# Binding the strand edge of a bacterial cupin

An exposed protein strand poses a double chemical problem: its backbone offers hydrogen bonds, while its side chains mix greasy and polar groups that need different partners. Here a nanobody meets such a site on a bacterial cupin type-2 domain-containing protein. All structures and binding effects below are inferred by computation, not observed.

Target sequence: MPTESTDDYDHLYVTEERRTLAEAPGLRVRILGLSQSQNVPWHTHSEITDTFFCMEGPMEIHMLEPKEAVLLQPGGSYSVEPQRPHFVQGETGGACRFMVVQGVGTYDYLPLKP

Starting nanobody: QVQLVESGGGLVQPGGSLRLSCAASGITISNAIVGWYRQAPGKQRELVARSPSPSNLNYADSVKGRFTISRDNDKSTVYLQMNSLKPEDTAVYYCNILSRGYSSYVYRMSWGQGTQVTVSS

Folding the sequences together gives this model.
Amino acid sequence: MPTESTDDYDHLYVTEERRTLAEAPGLRVRILGLSQSQNVPWHTHSEITDTFFCMEGPMEIHMLEPKEAVLLQPGGSYSVEPQRPHFVQGETGGACRFMVVQGVGTYDYLPLKP
Amino acid sequence: QVQLVESGGGLVQPGGSLRLSCAASGITISNAIVGWYRQAPGKQRELVARSPSPSNLNYADSVKGRFTISRDNDKSTVYLQMNSLKPEDTAVYYCNILSRGYSSYVYRMSWGQGTQVTVSS
């Protein structure tokens, strides 16, 4: 079977660094770097879990359903289940760098309108 | 479980003073990092004051010498004393508490609903 494409969602938000470390059907590992004022906007994934590993930060993960927020120091990790809206930035909109493991399932990126 | 309720905001003339309070319930603040942030219309939320411990106090340059963060662990209350207020201090002020879970790398972030401070003649 043809592999699922590298997604076309990368144009939906701007990052300082976006590097795919590994990819297989249903699983993708990336490093994302956010500079000051960059973020991963509010969105959901229909099937995959996002697992974040903070490399440089701290970083913030804001979630809804229910409303919740966590701060990760470098070395911290946190998983967001499928269909849960979330938003990611460095602490107070500052810079951060993290690894994200995305799977298992078909990747999508569904922007949330407030 | 955790609730943060700010109070003490209002309308004040330039040069005036206000004292903000943040009553925390469902959380012990003695081991928490406590802080105050503010957000003016059209701007990002910015740090005003942070206290990782009662003896470690950090302030934004724009408020140093004018604002004082403090806490009362027995009352689970965080304070921000604001003196010599300027129109540029107009914003919604938010209490922020970072509480430890079982991991030293991850904090639960709790925010209050905010209290409006307006400095205007």
């Amino acid at each position: 079977m043809p592999t699922e494409s590298t997604d076309d969602y990368d144009h939906l938000y701007v990052t300082e660094e976006r590097r795919t470390l590994a990819e297989a059907p249903g699983l993708r590992v990336r490093i994302l770097g956010l500079s000051q004022s960059q973020n991963v906007p509010w969105h959901t994934h229909s099937e995959i879990t996002d697992t974040f590993f903070c490399m440089e930060g701290p970083m913030e993960i804001h979630m809804l359903e229910p409303k919740e927020a966590v701060l990760l120091q470098p070395g911290g990790s946190y998983s967001v289940e499928p269909q849960r809206p979330h938003f990611v930035q460095g602490e107070t909109g500052g810079a951060c760098r993290f690894m994200v493991v995305q799977g298992v399932g078909t990747y999508d990126y569904l922007p949330l309108k407030p | 479980q955790v609730q943060l309720v700010e109070s003490g905001g209002g309308l004040v003339q330039p040069g005036g003073s206000l004292r903000l309070s943040c009553a925390a319930s469902g959380i012990t603040i003695s081991n928490a990092i406590v802080g105050w942030y503010r957000q003016a219309p059209g701007k990002q939320r910015e740090l005003v004051a942070r206290s990782p411990s009662p003896s470690n106090l950090n302030y934004a340059d724009s408020v140093k010498g004018r604002f004082t963060i403090s806490r009362d662990n027995d009352k689970s209350t965080v304070y921000l004393q604001m003196n010599s207020l300027k129109p540029e201090d107009t914003a919604v002020y938010y209490c922020n508490i970072l509480s430890r879970g079982y991991s030293s790398y991850v904090y639960r972030m709790s925010w209050g609903q905010g209290t409006q401070v307006t400095v205007s003649s």

Numbering runs sequentially along each chain. The binder's CDR3 loop lies along the target strand, with Y105, Y107 and M109 pairing backbone to backbone with target Q73, L71 and A69. Binder L98 rests against target L71, and R50 in CDR2 forms a salt bridge with target E91. Each trial is compared with the parent sequence, the best design so far.

## Trial 1: Y107H

Does Y107H, in CDR3, enhance binding to the target?

Prediction: No, binding is essentially unaltered. Histidine keeps the backbone hydrogen bond to target L71 but gives up tyrosine's packing against target L71 and Q73. Binder V106 gains contact with target G76, possibly compensating.

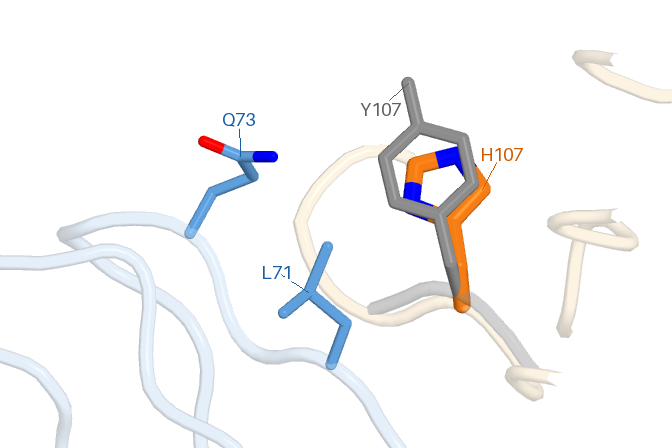
Y107H beside target L71 and Q73, with the old side chain gray, the new one orange and target residues blue. Here and below, any dashes link polar atoms that lie close in one sampled model; some don't hold up in repeat predictions, and the text doesn't count them.

## Trial 2: R50Y + V106L + M109Y

If this CDR2 and CDR3 variant were made, would it lose grip?

Prediction: Yes, its grip would loosen sharply. No reliable bound structure emerges. The replacements remove the charge facing target E91 and enlarge side chains touching target L72 (V106) and E60, A69, V70 and L71 (M109). Their effects cannot be separated here.

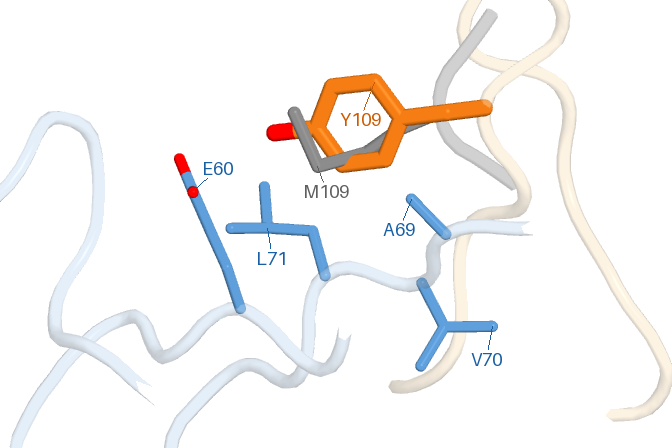
M109Y with target E60, A69, V70 and L71.

## Trial 3: M109Y

Can M109Y alone be regarded as beneficial for engaging the target?

Prediction: No, it is highly detrimental. The binder's placement is again uncertain, so this replacement could account for trial 2. Flexible methionine fits against target E60 and A69 through L71, where a rigid aromatic ring may be too bulky.

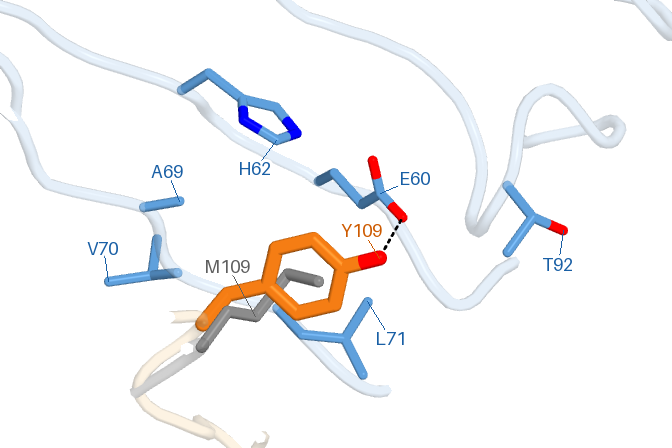
M109Y amid target E60, H62, A69, V70, L71 and T92.

## Trial 4: R50H + L98H + Y107N

Is this combination an upgrade?

Prediction: No, a major downgrade. The complex cannot be modelled with confidence. Polar groups replace both L98 and Y107 beside greasy target L71, and histidine is a shorter, mostly neutral partner for target E91. Any of these could contribute.

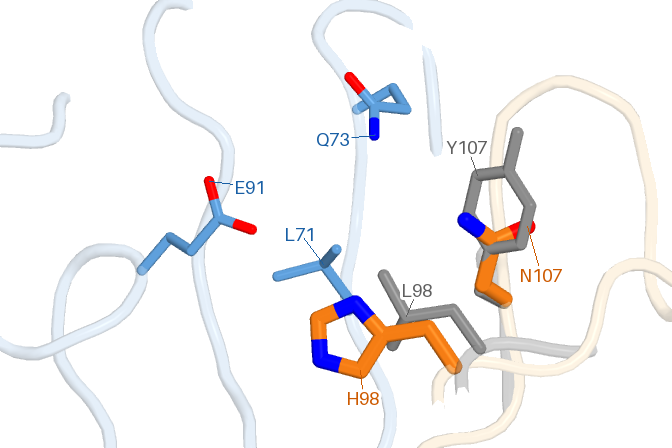
Y107N and L98H near target L71, Q73 and E91.

## Trial 5: S104P

Does S104P, in CDR3, enhance binding?

Prediction: Yes, it enhances binding. Serine only grazes target Q73 and proline makes no lasting contact, so contacts do not explain the gain. Proline may stiffen the loop just before the paired strand. S104P joins the parent sequence.

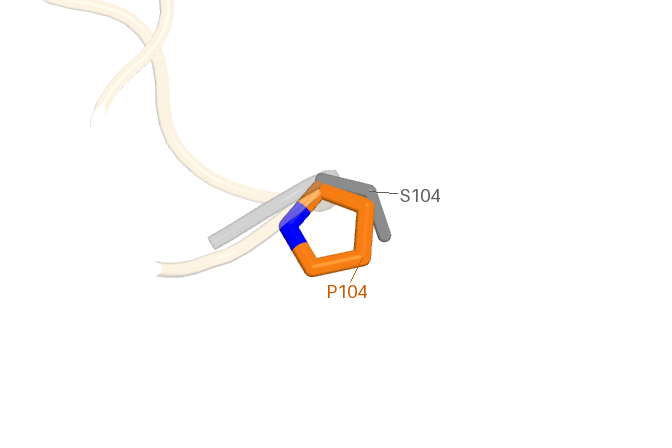
S104P, with no target residue close enough to draw.

## Trial 6: T28S

Would T28S, in CDR1, loosen the binder's grip?

Prediction: No, its grip stays about the same. Neither residue consistently reaches the target, so losing a methyl group seems harmless.

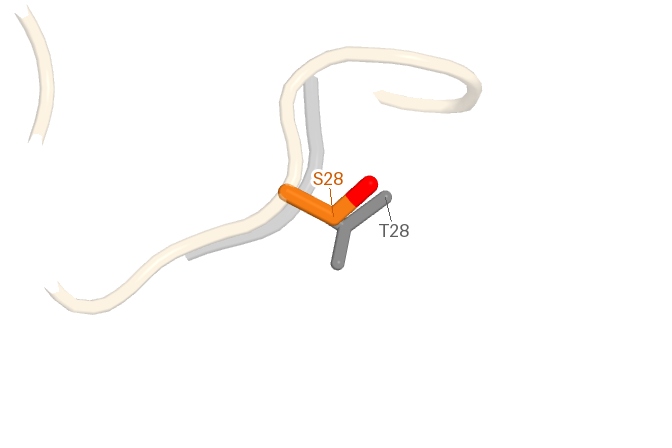
T28S, with no target residue in range.

## Trial 7: R50L + V106I + R108D

Can these replacements be regarded as beneficial?

Prediction: No, they are strongly detrimental. No dependable binding arrangement appears. Leucine cannot form the salt bridge to target E91, isoleucine adds bulk by target L72, and aspartate reverses the charge of a CDR3 residue that brushed target A69. None is individually to blame on this evidence.

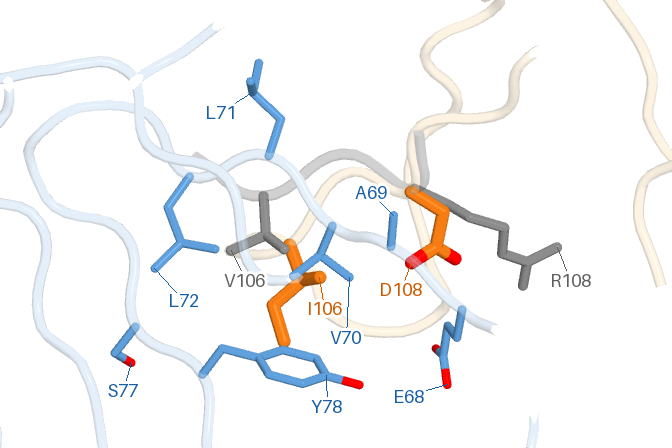
V106I and R108D, laid onto the earlier design's pose, near target E68 through L72, S77 and Y78.

## Trial 8: L98V

Is L98V, at the base of CDR3, an upgrade?

Prediction: No, a steep downgrade. Shorter valine hardly reaches target L71, and binder Y107 also loses its packing there. New contacts from binder V106 to target V70 and W111 to target H62 do not compensate. Leucine's reach appears important.

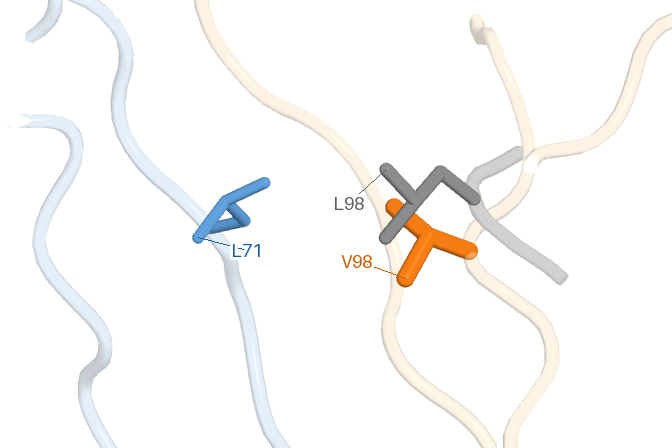
L98V beside target L71.

## Trial 9: G101L

Does G101L, in CDR3, enhance binding?

Prediction: Yes, binding improves. Glycine had no stable contact, whereas leucine lightly touches target V70 and Y78. Binder Y102 gains a hydrogen bond to the target S77 backbone, and V106 settles against target G76, suggesting a better-seated loop. G101L is carried forward.

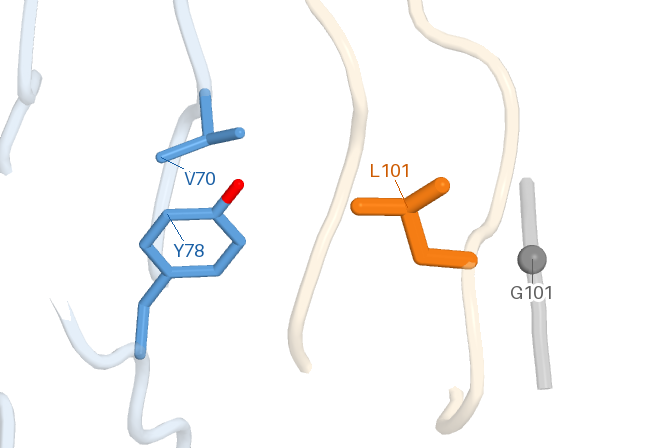
G101L near target V70 and Y78.

## Trial 10: R50Y + L98F + Y107D

Would this variant lose grip on the target?

Prediction: Yes, considerably. The salt bridge to target E91 disappears, and aspartate at 107 keeps the backbone bond but loses packing on target Q73. Phenylalanine at 98 still touches target L71. The cost cannot be divided among them.

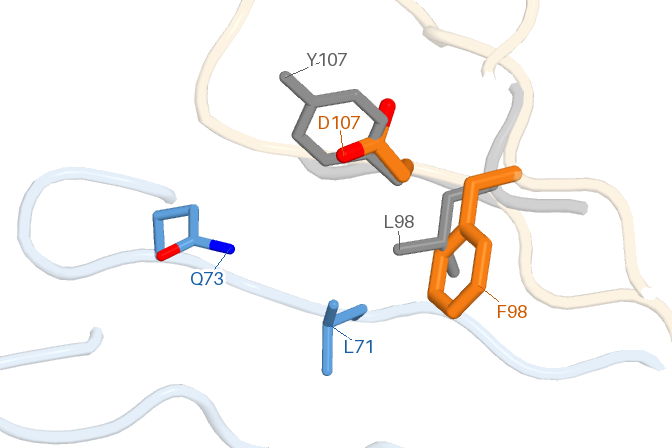
Y107D and L98F with target L71 and Q73.

## Trial 11: T28S

Can T28S be regarded as beneficial in the updated parent sequence?

Prediction: No, it is inconsequential. This CDR1 position still makes no regular contact. Binder framework Y37 picks up packing against target T92, without evident benefit.

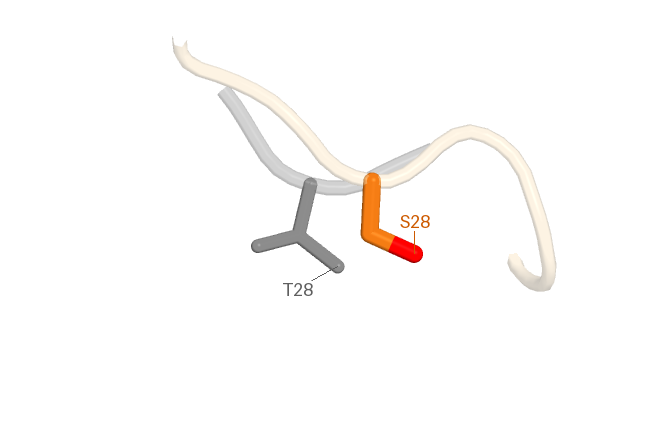
T28S, with no target residue near enough to show.

## Trial 12: N31T

Is N31T, in CDR1, an upgrade?

Prediction: No, more of a sidegrade. One small polar residue replaces another, and neither engages the target. Binder Y37 again meets target T92.

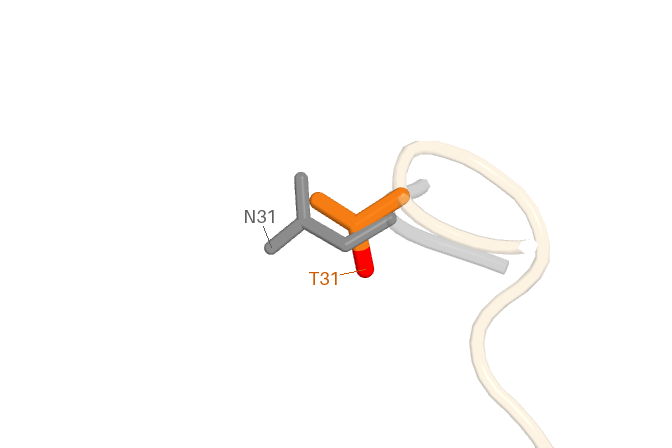
N31T, with no target residue within drawing range.

## Trial 13: M109N

Does M109N enhance binding?

Prediction: No, it reduces binding. Asparagine keeps the backbone bond to target A69 and packs against target A69 and V70, but loses target E60 and L71. A short polar amide probably covers this patch less well than methionine.

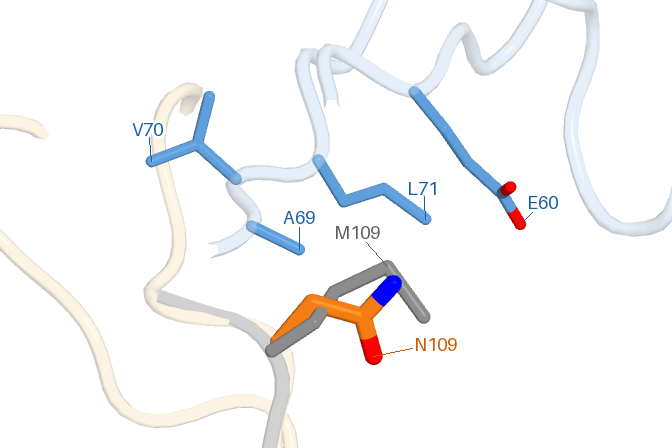
M109N with target E60, A69, V70 and L71.

## Trial 14: Y107M

Would Y107M loosen the binder's grip?

Prediction: Yes, its grip would loosen. The backbone bond to target L71 survives, while packing on target Q73 goes. Histidine lost that packing without penalty in an earlier parent sequence, so contacts alone do not explain this outcome.

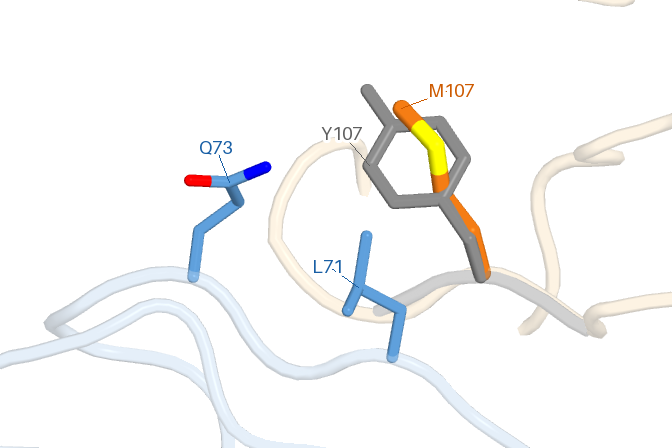
Y107M beside target L71 and Q73.

## Trial 15: Y105N

Can Y105N, in CDR3, be regarded as beneficial?

Prediction: No, it makes little difference. Asparagine retains the backbone bond and packing with target Q73 but leaves target G75, and binder Y102 loses its bond to target S77. Framework gains may offset this: Y37 engages target E91 and T92, and Q44 bonds to target S37.

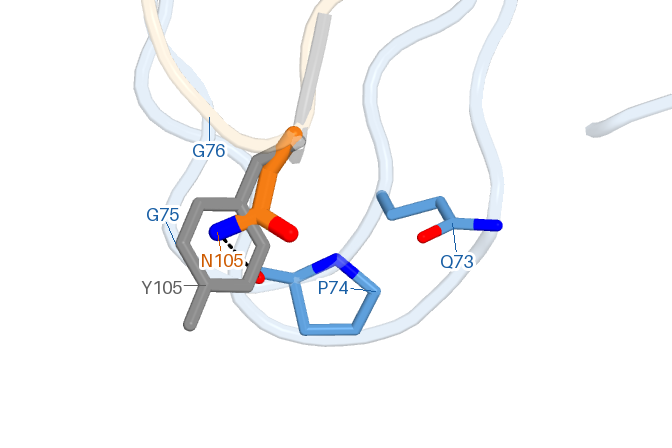
Y105N along target Q73, P74, G75 and G76.

## Trial 16: Y102G

Is Y102G, in CDR3, an upgrade?

Prediction: No, a sidegrade. Removing the side chain sacrifices the hydrogen bond to the target S77 backbone, while binder Y37 gains contact with target T92. That bond appears dispensable.

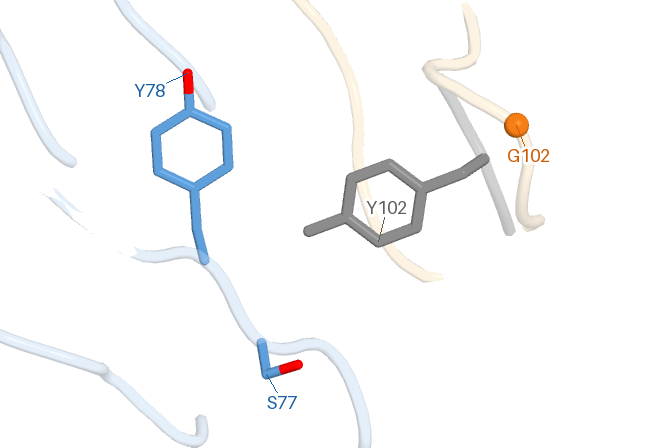
Y102G near target S77 and Y78.

## Trial 17: Y102Q + Y105Q + Y107L

Does this CDR3 variant enhance binding?

Prediction: No, binding is about unchanged. Q102 merely skims target S77 and Y78, but Q105 preserves tyrosine's contacts and L107 packs against target L71 and Q73. Strand pairing holds, and binder P104 adds a backbone bond to target Q73. Together, these positions seem to manage without aromatic rings.

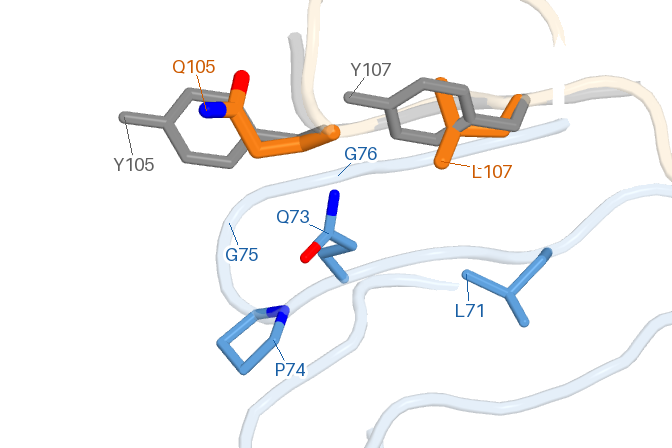
Y105Q and Y107L along target L71 and Q73 through G76.

## Trial 18: A32V + P52I + M109L

Would this variant, spanning all three CDRs, lose grip?

Prediction: No, its grip would tighten. L109 keeps the backbone bond to target A69 and packing on target E60, A69 and V70, though it leaves L71. Positions 32 and 52 stay off the target. Binder Y107 loses packing on target Q73, but framework Y37 and W111 meet target T92, and Q44 bonds to target S37. No single replacement can take the credit, and all three are kept.

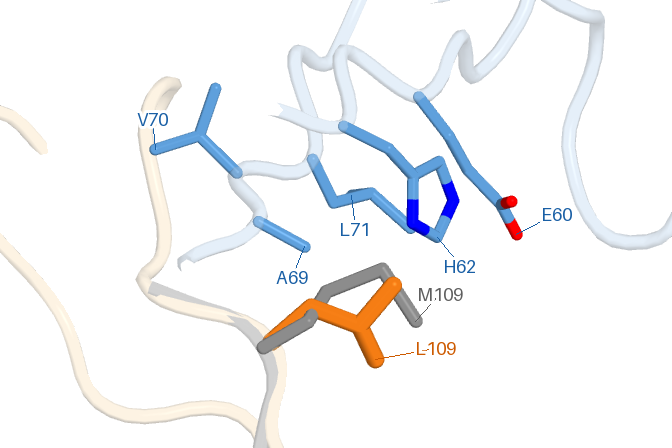
M109L with target E60, H62, A69, V70 and L71.

## Trial 19: L98F

Can L98F be regarded as beneficial?

Prediction: No, it is severely detrimental. Phenylalanine still packs against target L71, but binder W111 loses contact with target T92. The larger ring may disturb the binder's seating. With valine also faring badly, this position seems to demand a close fit.

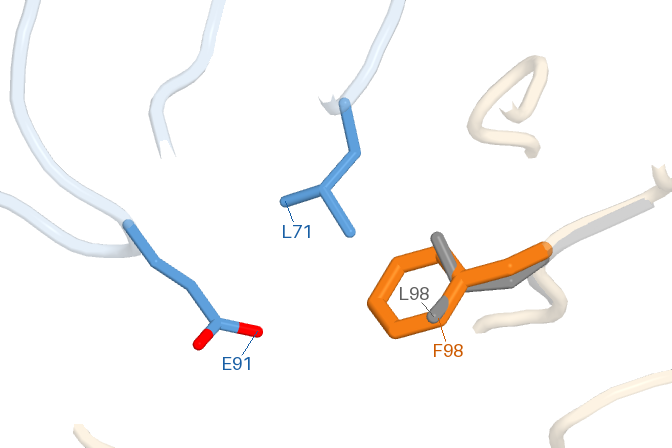
L98F near target L71 and E91.

## What this target wants

The best design comes from trial 18 and carries A32V + P52I + G101L + S104P + M109L. It is predicted to bind far better than the starting nanobody, with a confidently modelled interface.

Final sequence: QVQLVESGGGLVQPGGSLRLSCAASGITISNVIVGWYRQAPGKQRELVARSISPSNLNYADSVKGRFTISRDNDKSTVYLQMNSLKPEDTAVYYCNILSRLYSPYVYRLSWGQGTQVTVSS

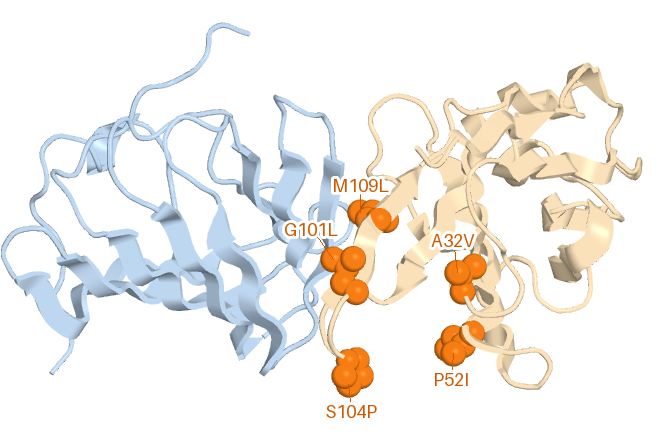
The final complex, with the target pale blue, the binder pale orange and side chains that differ from the start as orange spheres.

The predictions favor a CDR3 whose positions 105, 107 and 109 pair with the backbone of target Q73, L71 and A69. Side chains at 102 and 105 are fairly forgiving. Position 107 tolerates histidine, and leucine in combination, but methionine costs predicted binding.

The fit is stricter at binder 98, where leucine against target L71 is favored over smaller valine or larger phenylalanine. Position 109 suits a medium, nonaromatic hydrophobic residue, methionine or leucine, so avoid tyrosine and asparagine. Leucine at 101 and proline at 104 are favored too, perhaps because they shape the loop.

Around that core, framework Y37 and W111 rest on target T92, and Q44 hydrogen-bonds to target Q36, S37 and G93. Keeping binder R50 opposite target E91 is prudent: every variant lacking it is predicted to bind much worse, although it was never replaced alone.